Designing a minibinder against an Rrf2 family transcriptional regulator from Rhodospirillales

Target sequence: MRVSSKGRYAVAAIVFLAKRGVKTPLSLRQIADFQAISLSYLEQLFSKLRAAGIVKSIRGPGGGYILSRSPNKILISDIISAVEDPIPERKLNKTDTNVLWEALGNQIFGFLRSISVEDICEQRIETTETAVYDNSSSFAIAR

Starting binder, 74 residues: RSSYKRQLKSIFKEIEGFGLPPSTIRMLERMLDYAIKSGKLAAIVFFILSAFSIIDDDDDDDDEEEFLFFLRRL

Computed backbone of the complex, before any changes:
């Protein structure tokens, strides 16, 4: 399993869609502008995401893309699998390099399979430290 | 959950086994520290994705800056 910049941008785009609300279509231009990536690159990603059933297009004025299902039913591994090109299993040669990559890939895929888009959007387990220390004060200050 | 923190440590141990340059290991350690301190699952996920891309000999030398860019937005 290979993970490239395609995977990172795809996950970011889907999380952006989910945070803006599941019923509000967003155009690819809106998503590309927010993510600071080219429209043509984003079109390639969304073609694959649509083919995998993760997003669907809404036609007409105010149209764009929405998630095909609830964010808690979209796993991060689903997104990665949709946009990354897997090596065909029938073509696999058991070289030393492939053995190491398979072991690491299995751990990463197992981890990503346990995480949904909703988990990313709603998971706020951070401490509050990063919210209040933006000047050199030694104490918490209400804002 | 505490379980993905153990998984993350296991993944990082595998990464260290790839014989990467010390500067690359230190960059990955900085990125991991940012992800853990953020407390956001998104930061951990993006750390994993970035680290795997770096190990795959990606020619993108600004991976740490790109990771921080995603961290600020998510």
């Amino acid at each position: 399993m290979r993970v490239s910049s395609k995977g990172r941008y795809a996950v970011a785009a889907i999380v952006f869609l989910a945070k803006r609300g599941v019923k509000t279509p967003l155009s690819l231009r809106q998503i590309a502008d927010f993510q600071a990536i080219s429209l043509s690159y984003l079109e390639q990603l969304f073609s694959k995401l649509r083919a995998a059933g993760i997003v669907k297009s809404i036609r007409g004025p105010g149209g764009g893309y929405i998630l095909s299902r609830s964010p808690n039913k979209i796993l991060i591994s689903d997104i990665i699998s949709a946009v990354e090109d897997p090596i065909p299993e029938r073509k696999l040669n058991k070289t030393d390099t492939n053995v190491l990559w398979e072991a690491l890939g299995n751990q990463i895929f197992g981890f990503l399979r346990s995480i949904s888009v909703e988990d990313i959007c709603e998971q706020r387990i951070e401490t509050t430290e990063t919210a209040v220390y933006d000047n050199s004060s030694s104490f918490a200050i209400a804002r | 959950r505490s379980s993905y923190k153990r998984q993350l440590k296991s993944i990082f141990k595998e990464i260290e086994g790839f014989g990467l340059p010390p500067s690359t290991i230190r960059m990955l350690e900085r990125m991991l520290d940012y992800a853990i301190k953020s407390g956001k699952l998104a930061a951990i996920v993006f750390f994993i994705l970035s680290a795997f891309s770096i190990i795959d000999d990606d020619d993108d030398d600004d991976d740490e800056e790109e990771f921080l860019f995603f961290l600020r937005r998510l």

Binder helices 1 and 3 meet a largely hydrophobic target surface that includes V3, W101, L104, I108 and F111. Helices 3 and 4 flank target R8, and the binder's tail reaches target K19. Every structure and outcome here comes from computation, not from an experiment.

1. Is predicted binding preserved, improved or reduced following F46->Y and F52->Y? Preserved. In helix 3, Y52 keeps phenylalanine's contacts and adds a hydrogen bond to the backbone of target M1. Y46 stays against target V11 and A12 but leaves R8. The hydroxyls bring no net gain, and neither is kept.

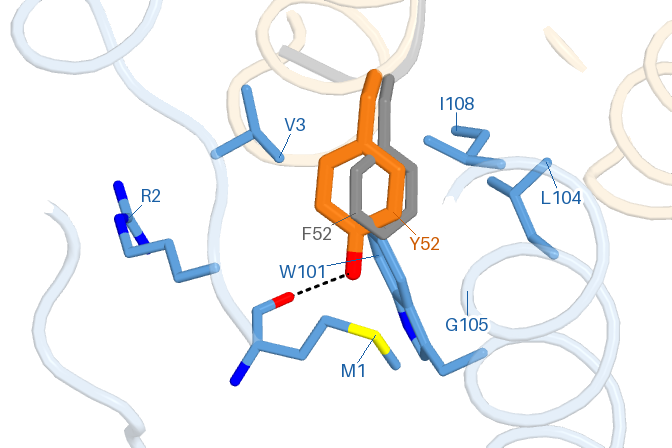
F52->Y near target M1, V3 and W101, with the old side chain gray, the new one orange and target residues blue. Dashes in these pictures mark polar contacts in a single prediction; the text counts only contacts that most of the models share.

2. Is L49->I likely to hurt the interaction? No, it probably stays the same. This helix 3 residue trades target V3 for G7 while still touching R8 and I80. An equally large hydrophobic side chain seems adequate here, but L49 stays.

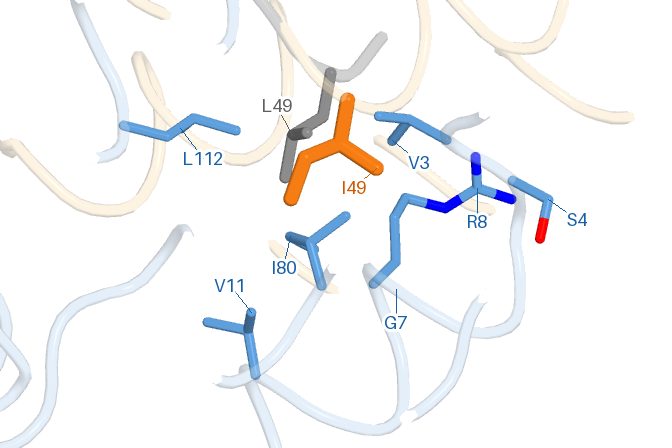
L49->I near target V3, G7, R8 and I80.

3. Does E14->T strengthen the binder's hold? Yes, predicted binding strengthens. In helix 1, threonine keeps glutamate's contact with target L104 and adds a hydrogen bond to Q107. A short, uncharged polar group may suit this edge of the hydrophobic surface. T14 is carried forward.

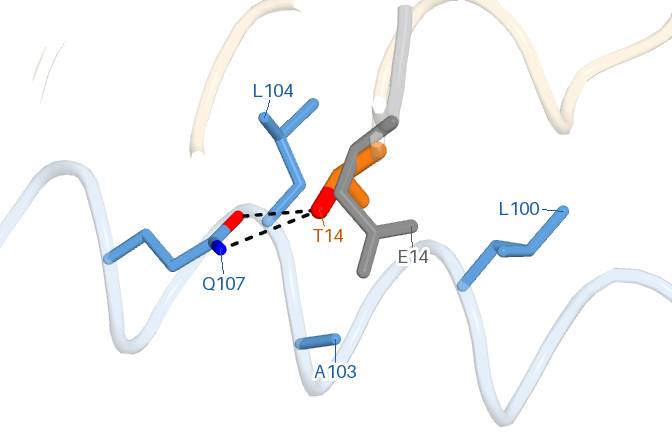
E14->T beside target L104 and Q107.

4. What is the call on I55->V: keep, cut or indifferent? Indifferent; predicted binding is flat. Both side chains rest against target W101 from helix 3, so the extra carbon appears dispensable. The best design so far retains I55.

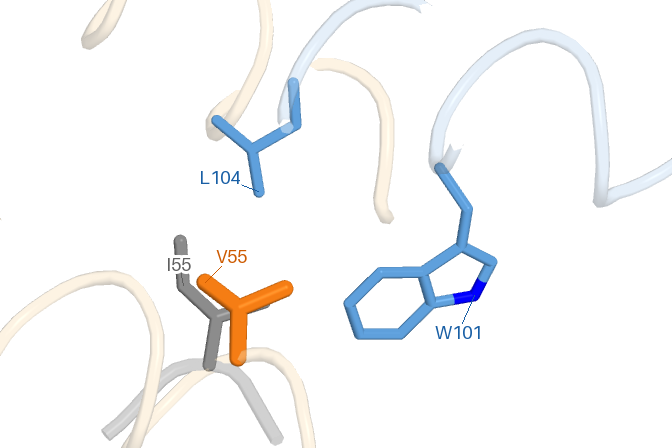
I55->V beside target W101 and L104.

5. Is binding enhanced by F18->L with F46->M? Yes, the prediction improves. In helix 1, L18 keeps target L100 but gives up W101 and L104. M46 keeps target R8 but leaves V11 and A12. These reduced contacts do not explain the gain, and neither substitution can be credited alone. Both are carried forward.

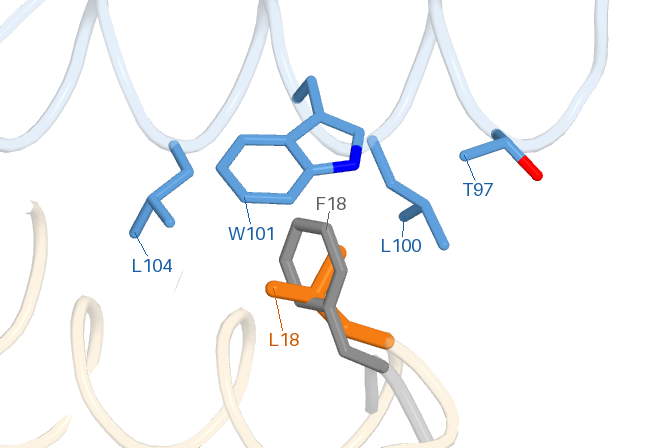
F18->L near target L100, W101 and L104.

6. What happens to predicted binding following F70->S? It is preserved. The helix 4 ring lies against target R8 and Y9, whereas serine finds no lasting partner. New contacts elsewhere, including binder M46 with target V11, may compensate. F70 stays.

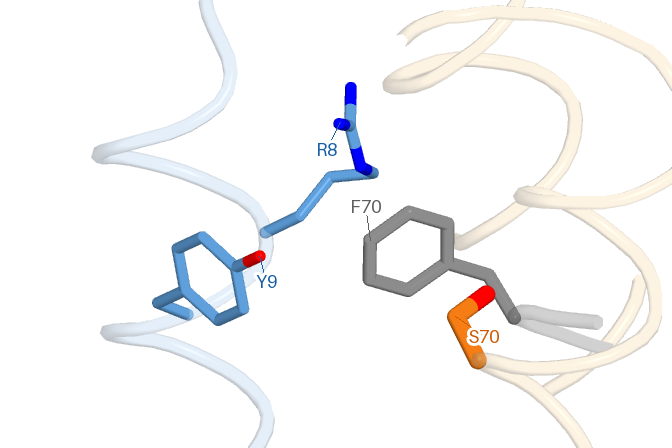
F70->S near target R8 and Y9.

7. Is L49->V likely to hurt the interaction? Yes, it likely does. Valine touches target G7, R8 and I80 but loses leucine's reach to V3, V11 and L112. Since isoleucine is tolerated in trial 2, valine is probably too small to fill this pocket. L49 stays.

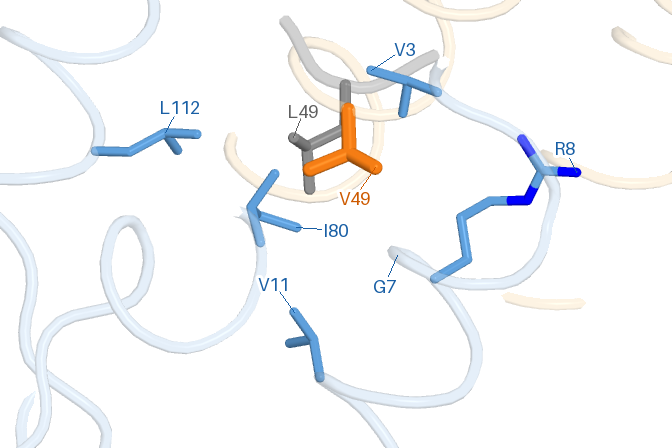
L49->V among target V3, V11, I80 and L112.

8. Does F52->R strengthen the hold on the target? Yes, binding is predicted to strengthen. Arginine gives up the ring's contacts with target R2, W101 and L104, keeps V3 and I108, and hydrogen-bonds to the M1 backbone. Its long chain may suit a site with both hydrophobic and polar partners. Tyrosine makes that bond in trial 1 without a net gain, so the bond may not be the whole explanation. R52 is carried forward.

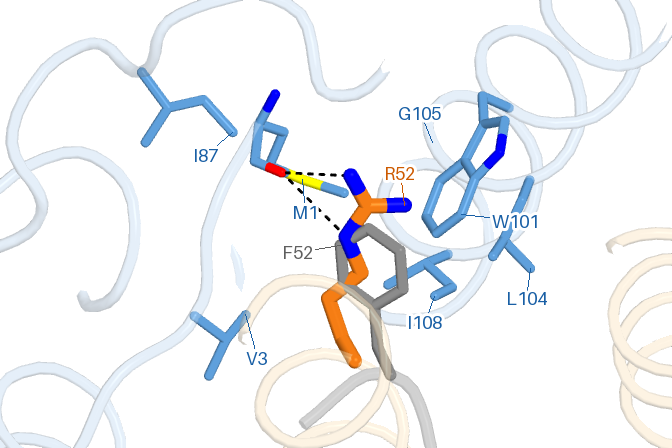
F52->R near target M1, V3 and I108.

9. Should L49->Q be kept or cut? Cut; predicted binding worsens sharply. Leucine sits among target V3, R8, V11, I80 and L112, but with glutamine the binder has no reliable placement. Burying a polar amide there is probably costly.

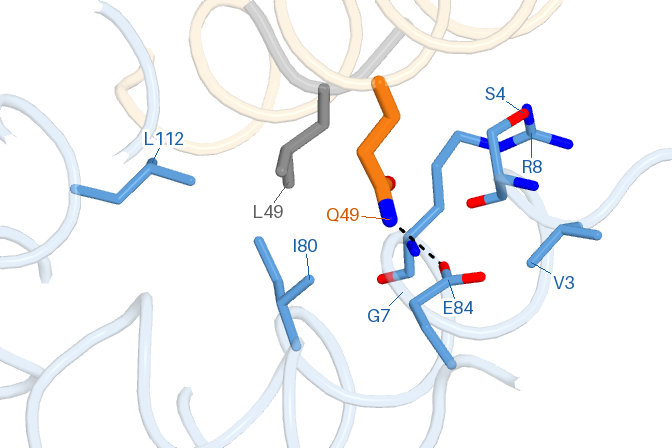
L49->Q near target V3, R8, I80 and L112.

10. Is binding enhanced by E29->Y with R52->V? No, it is predicted to diminish. V52 still touches target V3 and I108, but its side chain cannot hydrogen-bond to M1. In helix 2, Y29 exchanges contact with target R143 for a glancing one with Y133. Either could be responsible, and both are dropped.

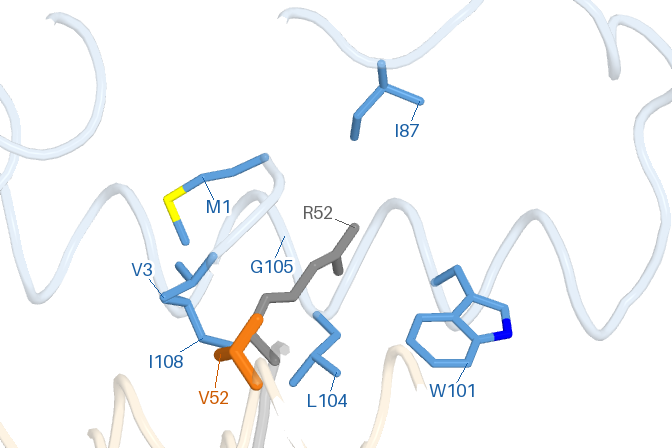
R52->V near target M1, V3 and I108.

11. How does predicted binding respond to I55->K? It is reduced. Lysine loses isoleucine's contacts with target W101 and L104, and the binder shifts position. Together with the tolerated valine, this suggests a need for a nonpolar side chain. I55 stays.

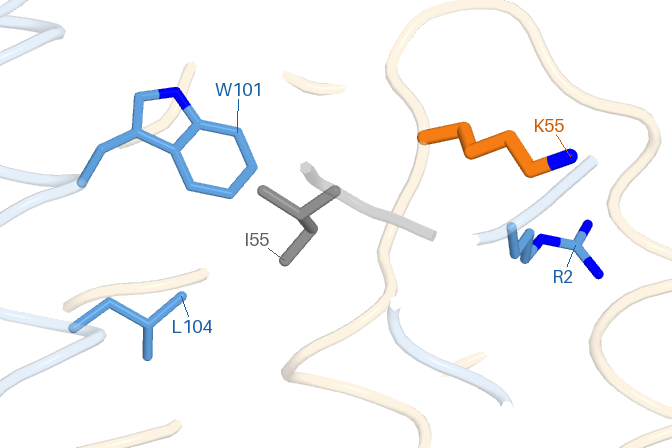
I55->K near target W101 and L104.

12. Are L18->I and R52->Y likely to hurt the interaction? Yes, they likely do. I18 keeps target W101 but loses L100. Y52 touches target V3 and I108 but, unlike in trial 1, misses the hydrogen bond to M1. Either loss may matter, and neither substitution is kept.

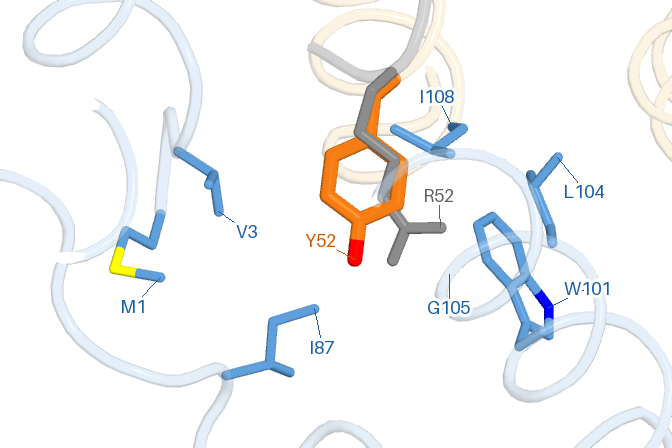
R52->Y near target M1, V3 and I108.

13. Do K9->R and L74->A strengthen the hold? No, predicted binding gets weaker. In helix 1, R9 loses lysine's contact with target F139. At the tail, alanine gives up leucine's contacts with target V11, A12 and V15, along with its backbone hydrogen bond to K19. A loosened tail is a plausible cause, though this trial cannot separate the two. Both are dropped.

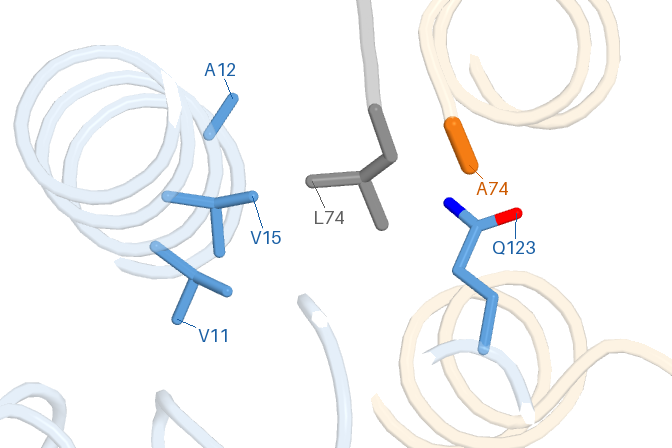
L74->A near target V11, A12 and V15.

14. What is the call on K40->D with I48->V? Keep; predicted binding improves. Loop residue 40 only grazes the target, at I125 before and Q123 after. In helix 3, V48 touches target I108 and F111 just as isoleucine does. Binder R73 gains a hydrogen bond to the backbone of target Q35, but the contacts do not show which substitution helps. Both are carried forward.

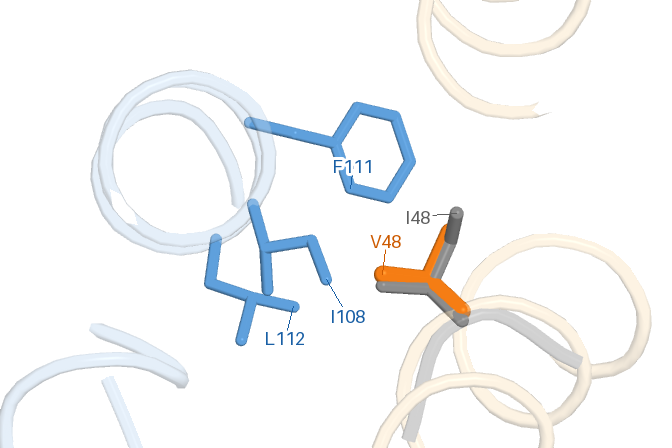
I48->V beside target I108 and F111.

15. Is binding enhanced by L74->Q? No, the prediction is greatly diminished. Glutamine leaves target V11, A12 and V15 and only brushes K19. Binder S50 and D62 also lose their bonds to target R8. As with alanine, the tail seems to lack the hydrophobic bulk that anchors it. L74 stays.

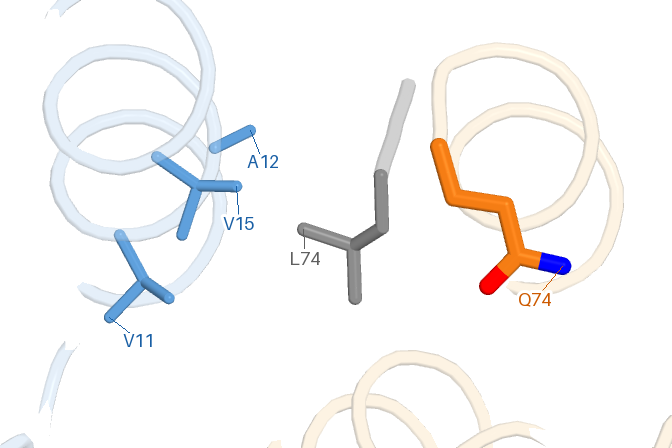
L74->Q near target V11, A12 and V15.

16. Does predicted binding hold up following L49->I and F70->S? No, it is greatly reduced. I49 trades target V3 and L112 for G7 and V11, while S70 leaves S5 and Y9 and scarcely meets R8. Binder R52 loses its bond to target M1, and binder S53 and D62 lose theirs to R8. Each substitution is tolerated alone in an earlier design, so the combination or the changed surroundings may be responsible. Both are dropped.

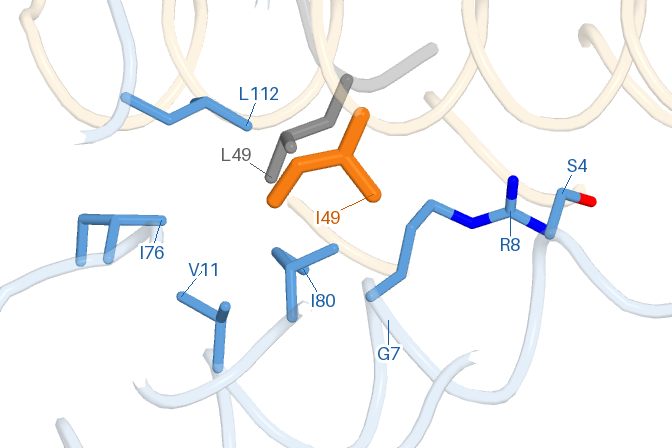
L49->I among target G7, R8, V11 and L112.

17. Is S50->D likely to hurt the interaction? Yes, it likely hurts a great deal. In helix 3, aspartate replaces serine's hydrogen bond to target R8 with a salt bridge. However, binder S53 loses its own bond to R8, and binder F69 and F70 lose target Y9 and S5, respectively. The added charge may disturb the arrangement around that arginine. S50 stays.

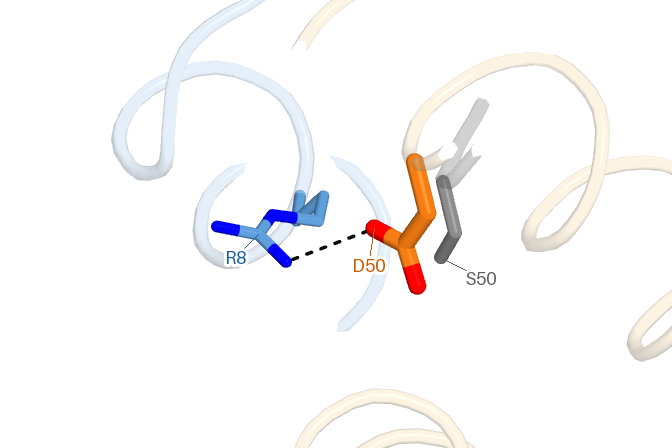
S50->D beside target R8.

The best design overall comes from trial 14 and carries E14->T, F18->L, K40->D, F46->M, I48->V and F52->R. Its modelled interface is confident, and its predicted binding is far better than that of the start.

Final binder: RSSYKRQLKSIFKTIEGLGLPPSTIRMLERMLDYAIKSGDLAAIVMFVLSARSIIDDDDDDDDEEEFLFFLRRL

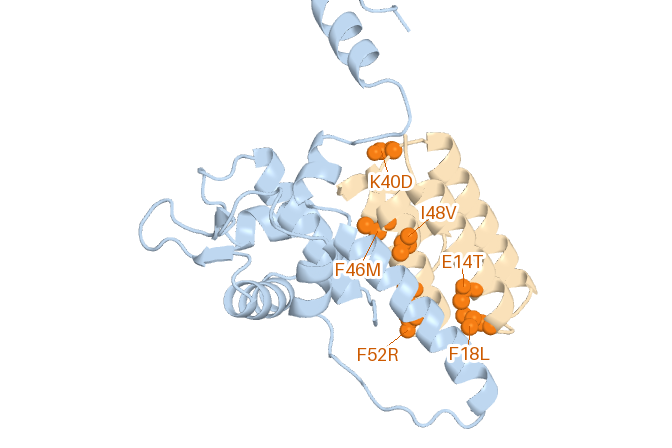
The final complex, with the target pale blue, the binder pale orange and side chains that differ from the start as orange spheres.

For this target, the predictions favor hydrophobic anchors: leucine at binder position 49 against target V3, I80 and L112, leucine at 74 against target V11, A12 and V15, and isoleucine or valine at 55 against target W101. Smaller or polar residues at 49 and 74 are best avoided, as is lysine at 55. More bulk is not always favored, since binder L18, M46 and V48 all replace larger residues, though each arrives with a second substitution.

Among polar contacts, the predictions favor threonine at binder position 14 for target Q107 and arginine at 52 for the backbone of target M1. Around target R8, they favor keeping binder S50, alongside S53 and D62, over adding an aspartate at 50. They also favor retaining L49 and F70 over replacing both, so substitutions that look harmless separately need checking together in the current design.